User: The target is the bacterial glycine cleavage system H protein.

Target sequence: MKFTEEHEWLREEDGEMVVGITIHAAEQLGDVVFVELPEEGTVVSKDDEVVVIESVKAASDILAPVDGEITEVNSALADNPSLVNEDPQGDAWFFKMKISDPSQLDEFMDEAGYQKFIG

Starting nanobody: EVQLVESGGGVVQPGGSLRLSCAASGFTIRTYVLYWYRQAAGIERELIARIDDRGKTWYVDSVKGRFTISRDNSENTMYLQMNSLRAEDTGLYYCAANDRGNRRWLREFYWGQGTLVTVSS

Computed backbone of the complex, before any changes:
């Protein structure tokens, strides 16, 4: 599992990358009330705004961690945004994507690096 | 100095209409996502309508088809047209704003102080 400085977690599943936000990020946001997901099939470049997450106190975007194509979104999050707070690194995955260039993953942290990054 | 000021609240009979305004000062709303929340007595604030910087709208199911959010970037103002009002629409209505152009991970909201809407019984 890889982690970004943008508080995303990345895991591989059946040749695709699954993307969500960390427990730390979910705690910073507070109670999530709105999620806007991308359309499946969207081609993205690294750092494109992909997902909008909003709580009563704050807003954030999930940025595309790498170049690729969105293949699947977790529509349960739009219907039940509080799932983001309940199980951020499990059931509350946001989207899956195919990656154009796997070398873009080389800059990301493992869990120990991420824990050091957030202090 | 940043402010959001709601106006247009009042007392109305069931089936009536109200138009709320949210005037922004100290910033321009063009890059902002804008929101209406409402808070009924004893209940947490509920997001009821959202309009993004490109004009795309979202509504909670309980107001869909009855309420219309709109923005006028030249007037630096957001509106909520509320039609077919019901007793359960009674509450304190807040506008809120968040700068989509700010790319920080965590973007805090600006909030208004609220305007009271009472649908008479």
């Amino acid at each position: 599992m890889k982690f970004t400085e943008e508080h995303e977690w990345l895991r591989e599943e059946d040749g695709e990358m699954v993307v969500g936000i960390t427990i730390h990020a979910a705690e910073q946001l507070g109670d999530v009330v709105f999620v806007e997901l991308p359309e499946e099939g969207t081609v993205v470049s690294k750092d494109d705004e992909v997902v909008v997450i909003e709580s009563v106190k704050a807003a954030s975007d999930i940025l595309a961690p790498v170049d690729g194509e969105i293949t699947e979104v977790n529509s349960a999050l739009a219907d039940n945004p509080s799932l983001v707070n309940e199980d951020p690194q499990g059931d509350a995955w946001f989207f899956k994507m195919k990656i154009s260039d796997p070398s873009q993953l080389d800059e990301f942290m493992d869990e120990a690096g991420y824990q050091k990054f957030i202090g | 100095e940043v402010q959001l000021v709601e106006s247009g609240g009042g007392v109305v009979q069931p089936g009536g209409s109200l138009r709320l305004s949210c005037a922004a000062s100290g910033f321009t709303i063009r890059t902002y996502v804008l929101y209406w929340y409402r808070q009924a007595a004893g209940i947490e604030r509920e997001l009821i309508a959202r309009i993004d910087d490109r004009g795309k709208t979202w509504y909670v199911d309980s107001v869909k088809g009855r309420f219309t959010i709109s923005r006028d970037n030249s007037e630096n103002t957001m509106y909520l047209q509320m039609n077919s009002l019901r007793a359960e629409d009674t509450g304190l209505y807040y506008c809120a704003a968040n700068d989509r152009g700010n790319r920080r991970w965590l973007r805090e909201f600006y909030w208004g102080q609220g305007t009271l809407v009472t649908v008479s019984s």

All structures and binding effects here are computed estimates, untested by experiment.

Assess whether changing the binder's tryptophan 58 to tyrosine and phenylalanine 109 to tryptophan, numbered sequentially along the chain, damages binding.

Advisor: It does; predicted binding suffers badly. In the starting design, binder Trp58 in CDR2 rests against target Phe34, and Phe109 in CDR3 lies along target Lys57, Ala58 and Ala59. The variant cannot be placed reliably on the target, and neither substitution can be blamed alone. The starting design remains the template, the best design so far.

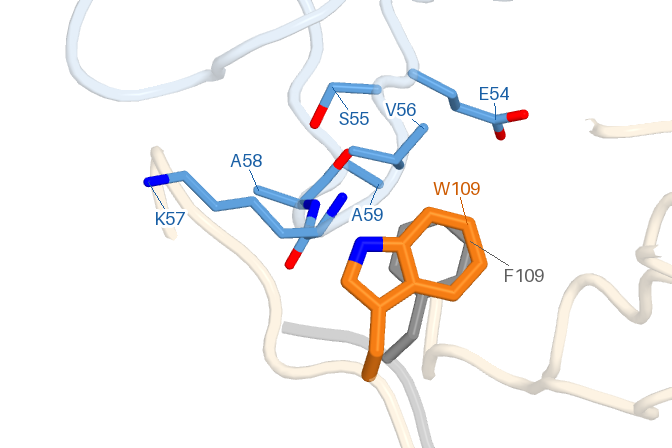
Phenylalanine 109 to tryptophan, with the old side chain gray, the new one orange and target residues Glu54 through Ala59 blue. In every panel, a dashed line is a polar contact in that particular model; the description keeps to bonds found in a majority of the models.

User: Is it correct to say that the variant with arginine 50 to lysine and arginine 107 to proline outperforms the template?

Advisor: Incorrect; it is predicted to bind far worse, and its position on the target is uncertain. In the template, binder Arg50 forms a salt bridge with target Glu54, while Arg107 forms one with target Asp61 and a backbone hydrogen bond with target Ala59. Proline lacks a backbone NH and lysine has a shorter reach than arginine, so either could contribute.

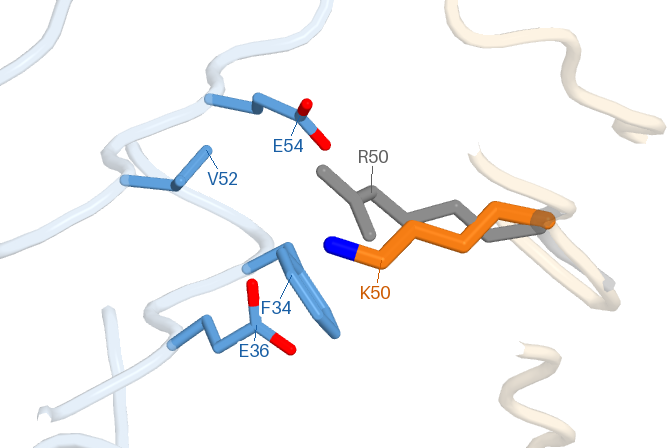
Arginine 50 to lysine, overlaid on the template's pose, near target Phe34, Glu36, Val52 and Glu54.

User: Tryptophan 105 to valine: good idea or bad idea for binding?

Advisor: Bad idea; predicted binding drops. Binder Trp105 in CDR3 nestles against target His7, Ala25, Leu29 and Ser60 and hydrogen-bonds to Gln28 and Ser60. Valine only grazes target Ala59 and is probably too small to cover this patch. New salt bridges from binder Arg104 to target Glu6 and Asp47 do not compensate.

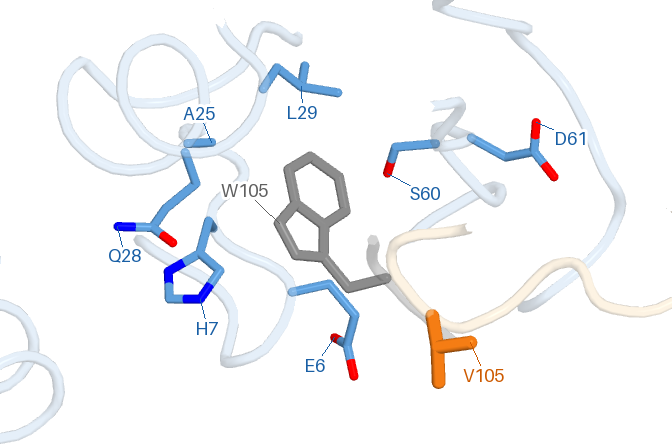
Tryptophan 105 to valine, with target residues including His7, Ala25, Gln28, Leu29 and Ser60.

User: Assess whether arginine 50 to glutamine damages binding.

Advisor: It does; modeled binding suffers. Binder Arg50 in CDR2 lies against target Phe34 and pairs with the negative charge of Glu54. Glutamine, shorter and neutral, hardly reaches either. That likely explains the loss, despite new hydrogen bonds from binder Tyr37 and Phe109 to the target backbone.

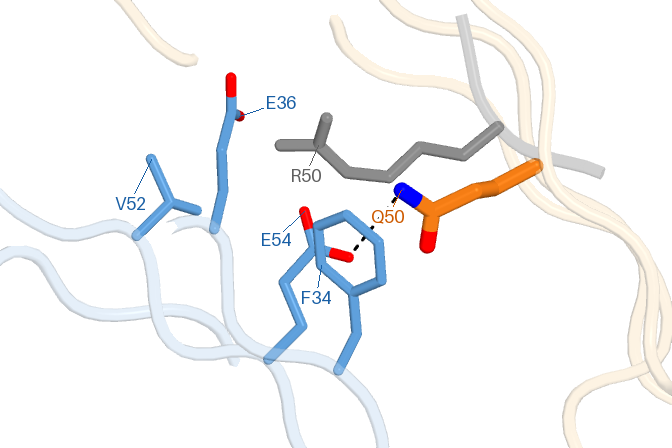
Arginine 50 to glutamine, near target Phe34, Glu36, Val52 and Glu54.

User: Is it correct that arginine 100 to lysine with glutamate 108 to leucine outperforms the template?

Advisor: Correct; it is predicted to bind better and becomes the template. Binder Lys100 keeps the salt bridges to target Glu49 and Asp61, and Leu108, like the glutamate, only brushes target Lys57 and Ala58. Binder Phe109 gains a backbone hydrogen bond with target Lys57, while Trp105 loses its bond to target Gln28. CDR3 may sit more favorably, but the two substitutions' effects cannot be separated.

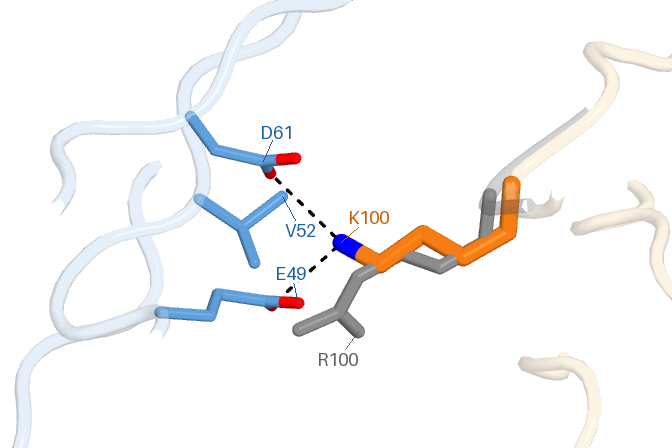
Arginine 100 to lysine, near target Glu49, Val52 and Asp61.

User: Glycine 101 to alanine: good idea or bad idea?

Advisor: Good idea; predicted affinity rises, and the template takes on the alanine. Neither residue makes lasting contact with the target, though nearby binder Arg103 gains a hydrogen bond to the backbone of target Asp47. Alanine allows fewer backbone shapes than glycine, so it may help indirectly by steadying CDR3.

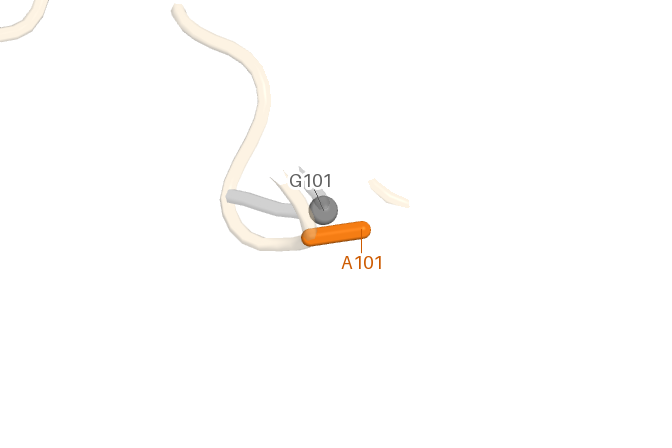
Glycine 101 to alanine, with no target residue close enough to be drawn.

User: Assess whether lysine 100 to histidine with leucine 106 to glutamine damages binding.

Advisor: It does; computed binding falls sharply. Binder His100 hydrogen-bonds to target Glu49, but the salt bridges to Glu49 and Asp61 disappear. Binder Gln106 trades leucine's nonpolar contacts with target Leu29 and Ala58 for contact with Gln28 and a bond to its backbone. Lost charge, lost packing or both could be responsible.

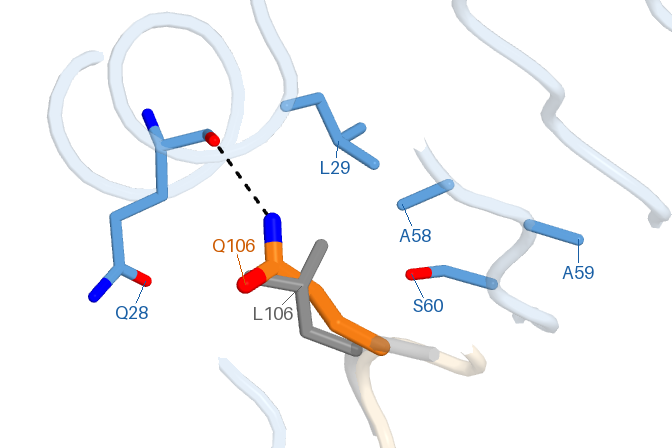
Leucine 106 to glutamine, near target Gln28, Leu29 and Ala58 through Ser60.

User: Is it correct that leucine 106 to glycine with arginine 107 to tyrosine outperforms the template?

Advisor: Incorrect; it is predicted to underperform by a wide margin. The substitutions remove the leucine side chain that meets target Leu29 and Ala58 and the positive charge that pairs with target Asp61. No dependable bound arrangement emerges, so the new residues' contacts are unknown.

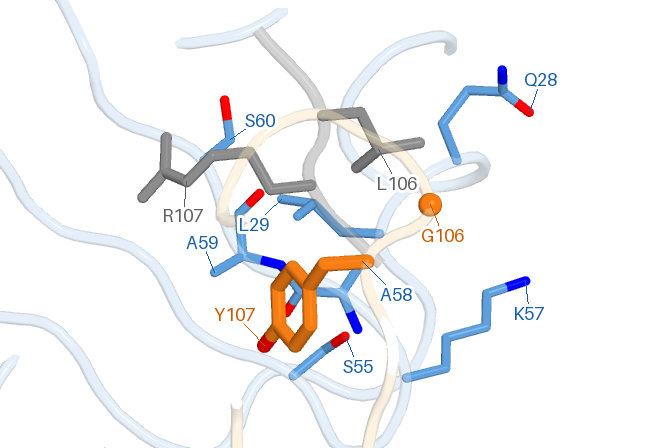
Arginine 107 to tyrosine and leucine 106 to glycine, near target Gln28, Leu29, Ser55 and Lys57 through Ser60.

User: Lysine 56 to tyrosine: good idea or bad idea?

Advisor: Neither, really. Predicted binding holds steady, and the template keeps lysine. Binder Lys56 in CDR2 forms a salt bridge with target Glu36, whereas tyrosine finds no stable partner. Binder Arg54 takes over the pairing with Glu36, which may cushion the loss, or the bridge may simply matter little.

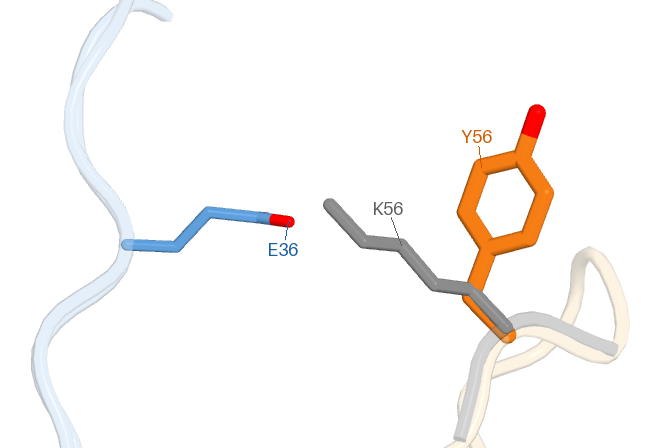
Lysine 56 to tyrosine, near target Glu36.

User: Assess whether tyrosine 35 to asparagine with arginine 104 to glutamate damages binding.

Advisor: It doesn't; predicted binding improves, and both substitutions enter the template. Binder Asn35 in CDR1 keeps tyrosine's hydrogen bond to target Glu54 without pressing against it, and binder Phe109 now contacts that glutamate, perhaps because it has more room. Binder position 104 has no persistent target contact before or after, and Arg103 loses its bond to target Asp47. Neither substitution can take the credit alone.

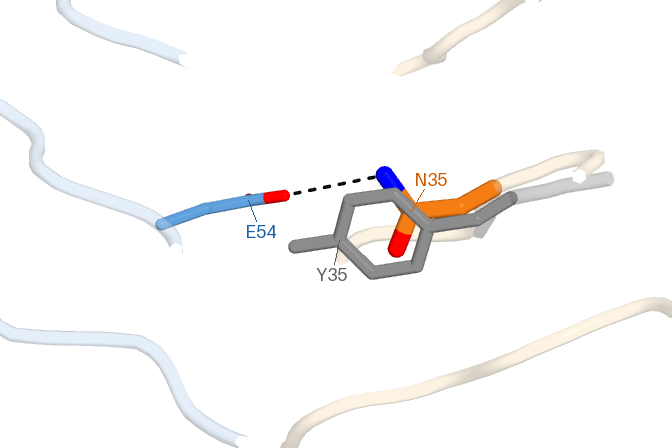
Tyrosine 35 to asparagine, near target Glu54.

User: Is it correct that lysine 56 to threonine with leucine 108 to phenylalanine outperforms the template?

Advisor: Incorrect; predicted binding is on par, and the template stands. Binder Thr56 gives up the salt bridge to target Glu36, while Phe108 settles against target Lys57 and Ala58, which leucine only skims. The effects may cancel, or both may be small.

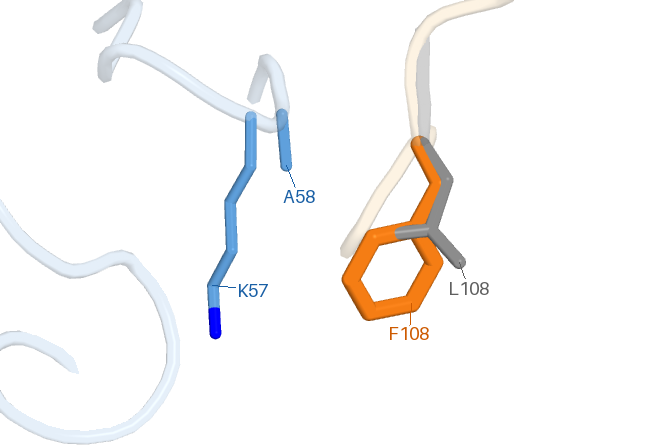
Leucine 108 to phenylalanine, near target Lys57 and Ala58.

User: Arginine 54 to lysine: good idea or bad idea?

Advisor: Neither; modeled binding stays about the same, so the template keeps arginine. Neither side chain at this CDR2 position engages the target consistently, and the positive charge is preserved, which probably leaves the interface undisturbed.

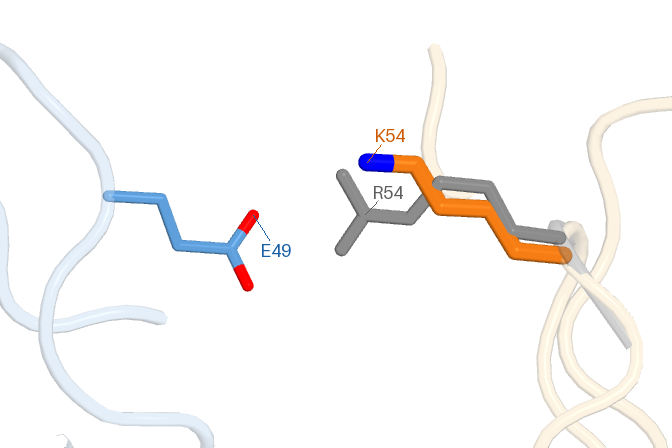
Arginine 54 to lysine, shown with target Glu49.

User: Assess whether arginine 107 to methionine damages binding.

Advisor: It does; predicted binding suffers severely. Binder Met107 keeps the backbone hydrogen bond with target Ala59 and lies against Ala59 and Ser60, but cannot form the salt bridge with Asp61. Binder Asn35 also loses its bond to target Glu54. Since the local backbone pairing and packing survive, this single substitution suggests that arginine's charged end matters.

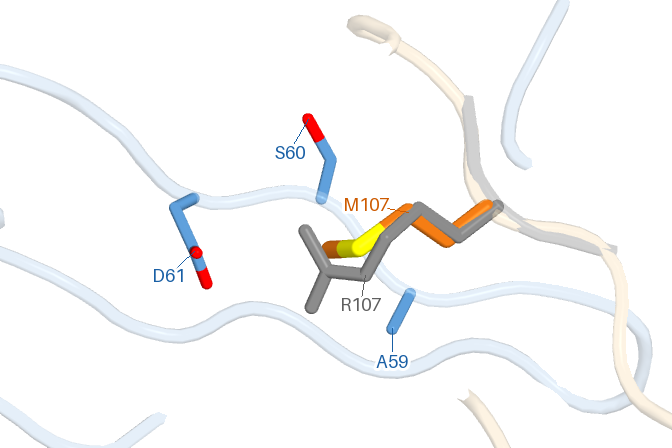
Arginine 107 to methionine, near target Ala59, Ser60 and Asp61.

User: Is it correct that leucine 108 to isoleucine with phenylalanine 109 to tyrosine outperforms the template?

Advisor: Incorrect; it is expected to bind worse. Binder Ile108 stays as marginal as leucine. Binder Tyr109 keeps most of phenylalanine's contacts, loses the one with target Ala59, and adds hydrogen bonds to target Glu54 and the Ser55 backbone. Binder Trp111 also gains a bond to the backbone of target Val56. These contacts do not readily explain the decline, though burying a hydroxyl can cost more than its new bonds return.

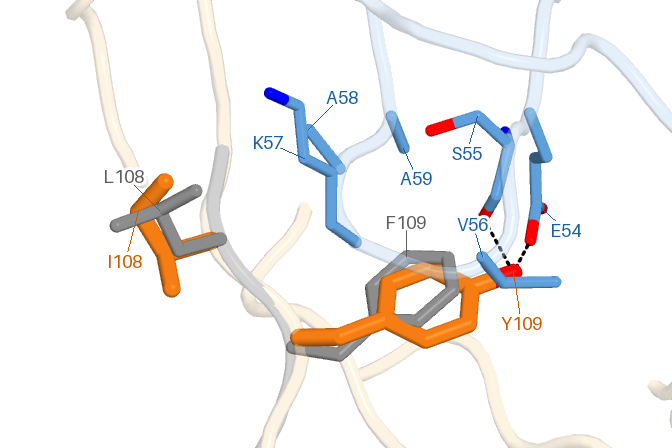
Phenylalanine 109 to tyrosine and leucine 108 to isoleucine, beside target Glu54 through Ala59.

User: Valine 33 to isoleucine with arginine 107 to tyrosine: good idea or bad idea?

Advisor: Bad idea; predicted binding drops steeply. Binder position 33 in CDR1 scarcely reaches target Glu54 with either side chain. Binder Tyr107 keeps the backbone bond to target Ala59 and touches Ser60, but target Asp61 loses its salt bridges to both binder position 107 and Lys100. That echoes the methionine variant, although isoleucine may also contribute.

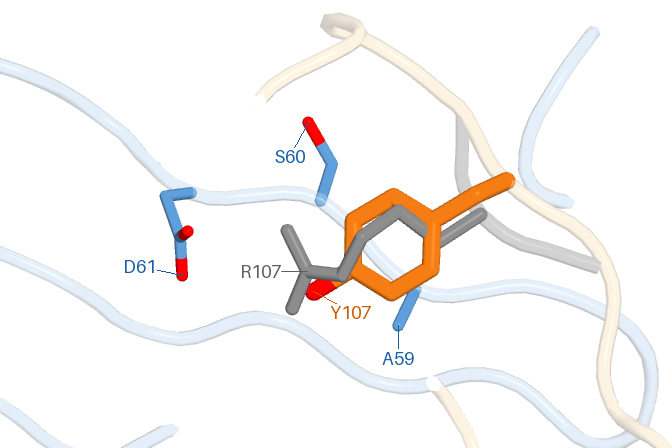
Arginine 107 to tyrosine, near target Ala59, Ser60 and Asp61.

User: Assess whether leucine 106 to glycine with phenylalanine 109 to histidine damages binding.

Advisor: It doesn't; predicted binding is stable, and the template is unchanged. Binder Gly106 loses the packing against target Gln28, Leu29 and Ala58 but takes over from binder Trp105 in making a backbone hydrogen bond to target Ser60. Binder His109 loses contact with target Glu54 and Ala59, yet still covers Val56 through Ala58, keeps the Lys57 backbone bond and adds one to the Ser55 backbone. The gains may offset the losses, so leucine appears replaceable in this setting.

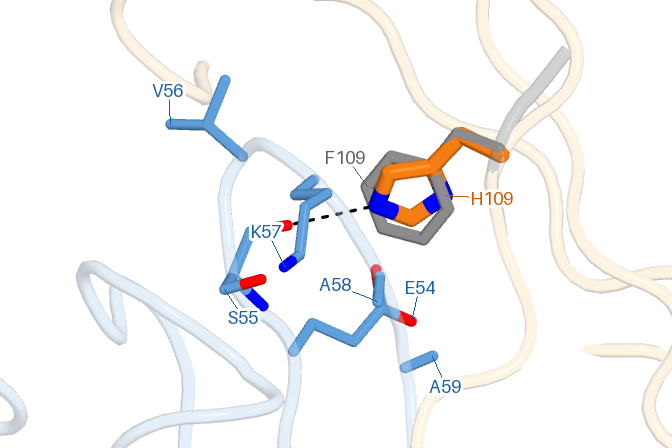
Phenylalanine 109 to histidine, beside target Glu54 through Ala59.

User: Is it correct that arginine 107 to histidine outperforms the template?

Advisor: Incorrect; it is predicted to underperform. Binder His107 retains the backbone bond and packing with target Ala59 but lacks the salt bridge to Asp61. Shorter than arginine and mostly uncharged at neutral pH, histidine is probably a poor partner for that aspartate.

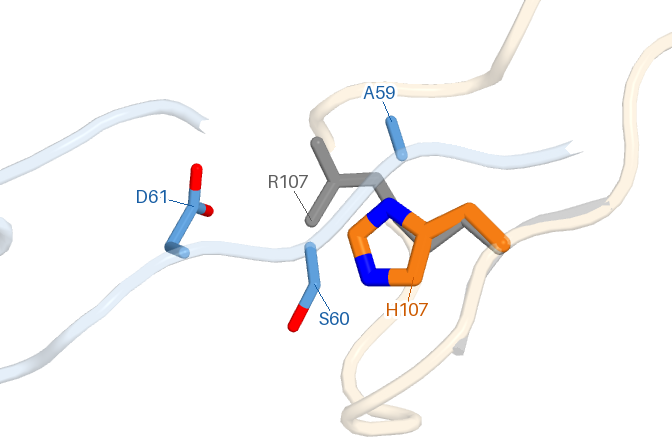
Arginine 107 to histidine, near target Ala59, Ser60 and Asp61.

User: Which design comes out best overall?

Advisor: It combines tyrosine 35 to asparagine, arginine 100 to lysine, glycine 101 to alanine, arginine 104 to glutamate and glutamate 108 to leucine. It is predicted to bind far better than the starting design, and its interface is modeled with confidence.

Final nanobody: EVQLVESGGGVVQPGGSLRLSCAASGFTIRTYVLNWYRQAAGIERELIARIDDRGKTWYVDSVKGRFTISRDNSENTMYLQMNSLRAEDTGLYYCAANDKANREWLRLFYWGQGTLVTVSS

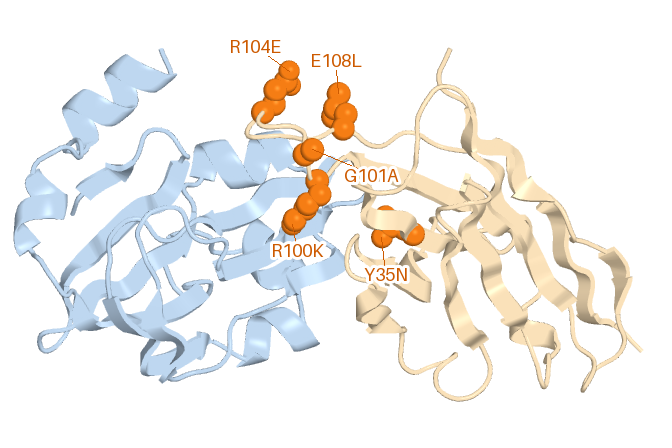
The whole final complex, with the target pale blue, the binder pale orange and the side chains that differ from the start as orange spheres.

User: What does this target want from a binder?

Advisor: The predictions favor positive charges aimed at particular acidic residues: binder Arg107 at target Asp61, and binder Arg50 at target Glu54. Binder Lys100 also bridges target Glu49 and Asp61, though its contribution is never isolated. Some salt bridges count for less, since binder Lys56 can be replaced with little predicted change.

They also favor a large aromatic side chain at binder position 105, where tryptophan meets target His7, Ala25 and Gln28. Binder Phe109 covers target Glu54 and Val56 through Ala59, and backbone hydrogen bonds from binder positions 107 and 109 hold CDR3 along that stretch. Histidine at 109 is tolerated alongside glycine at 106, while the paired variants containing tyrosine or tryptophan at 109 fare worse. Binder Leu47 and Trp58 add nonpolar cover for target Phe34.

Around this core, the predictions prefer alanine to glycine at binder position 101, and favor Asn35 paired with Glu104, and Leu108 paired with Lys100. They argue against shrinking Trp105, removing the charge of Arg50 or Arg107, or counting on extra hydrogen bonds to improve predicted binding.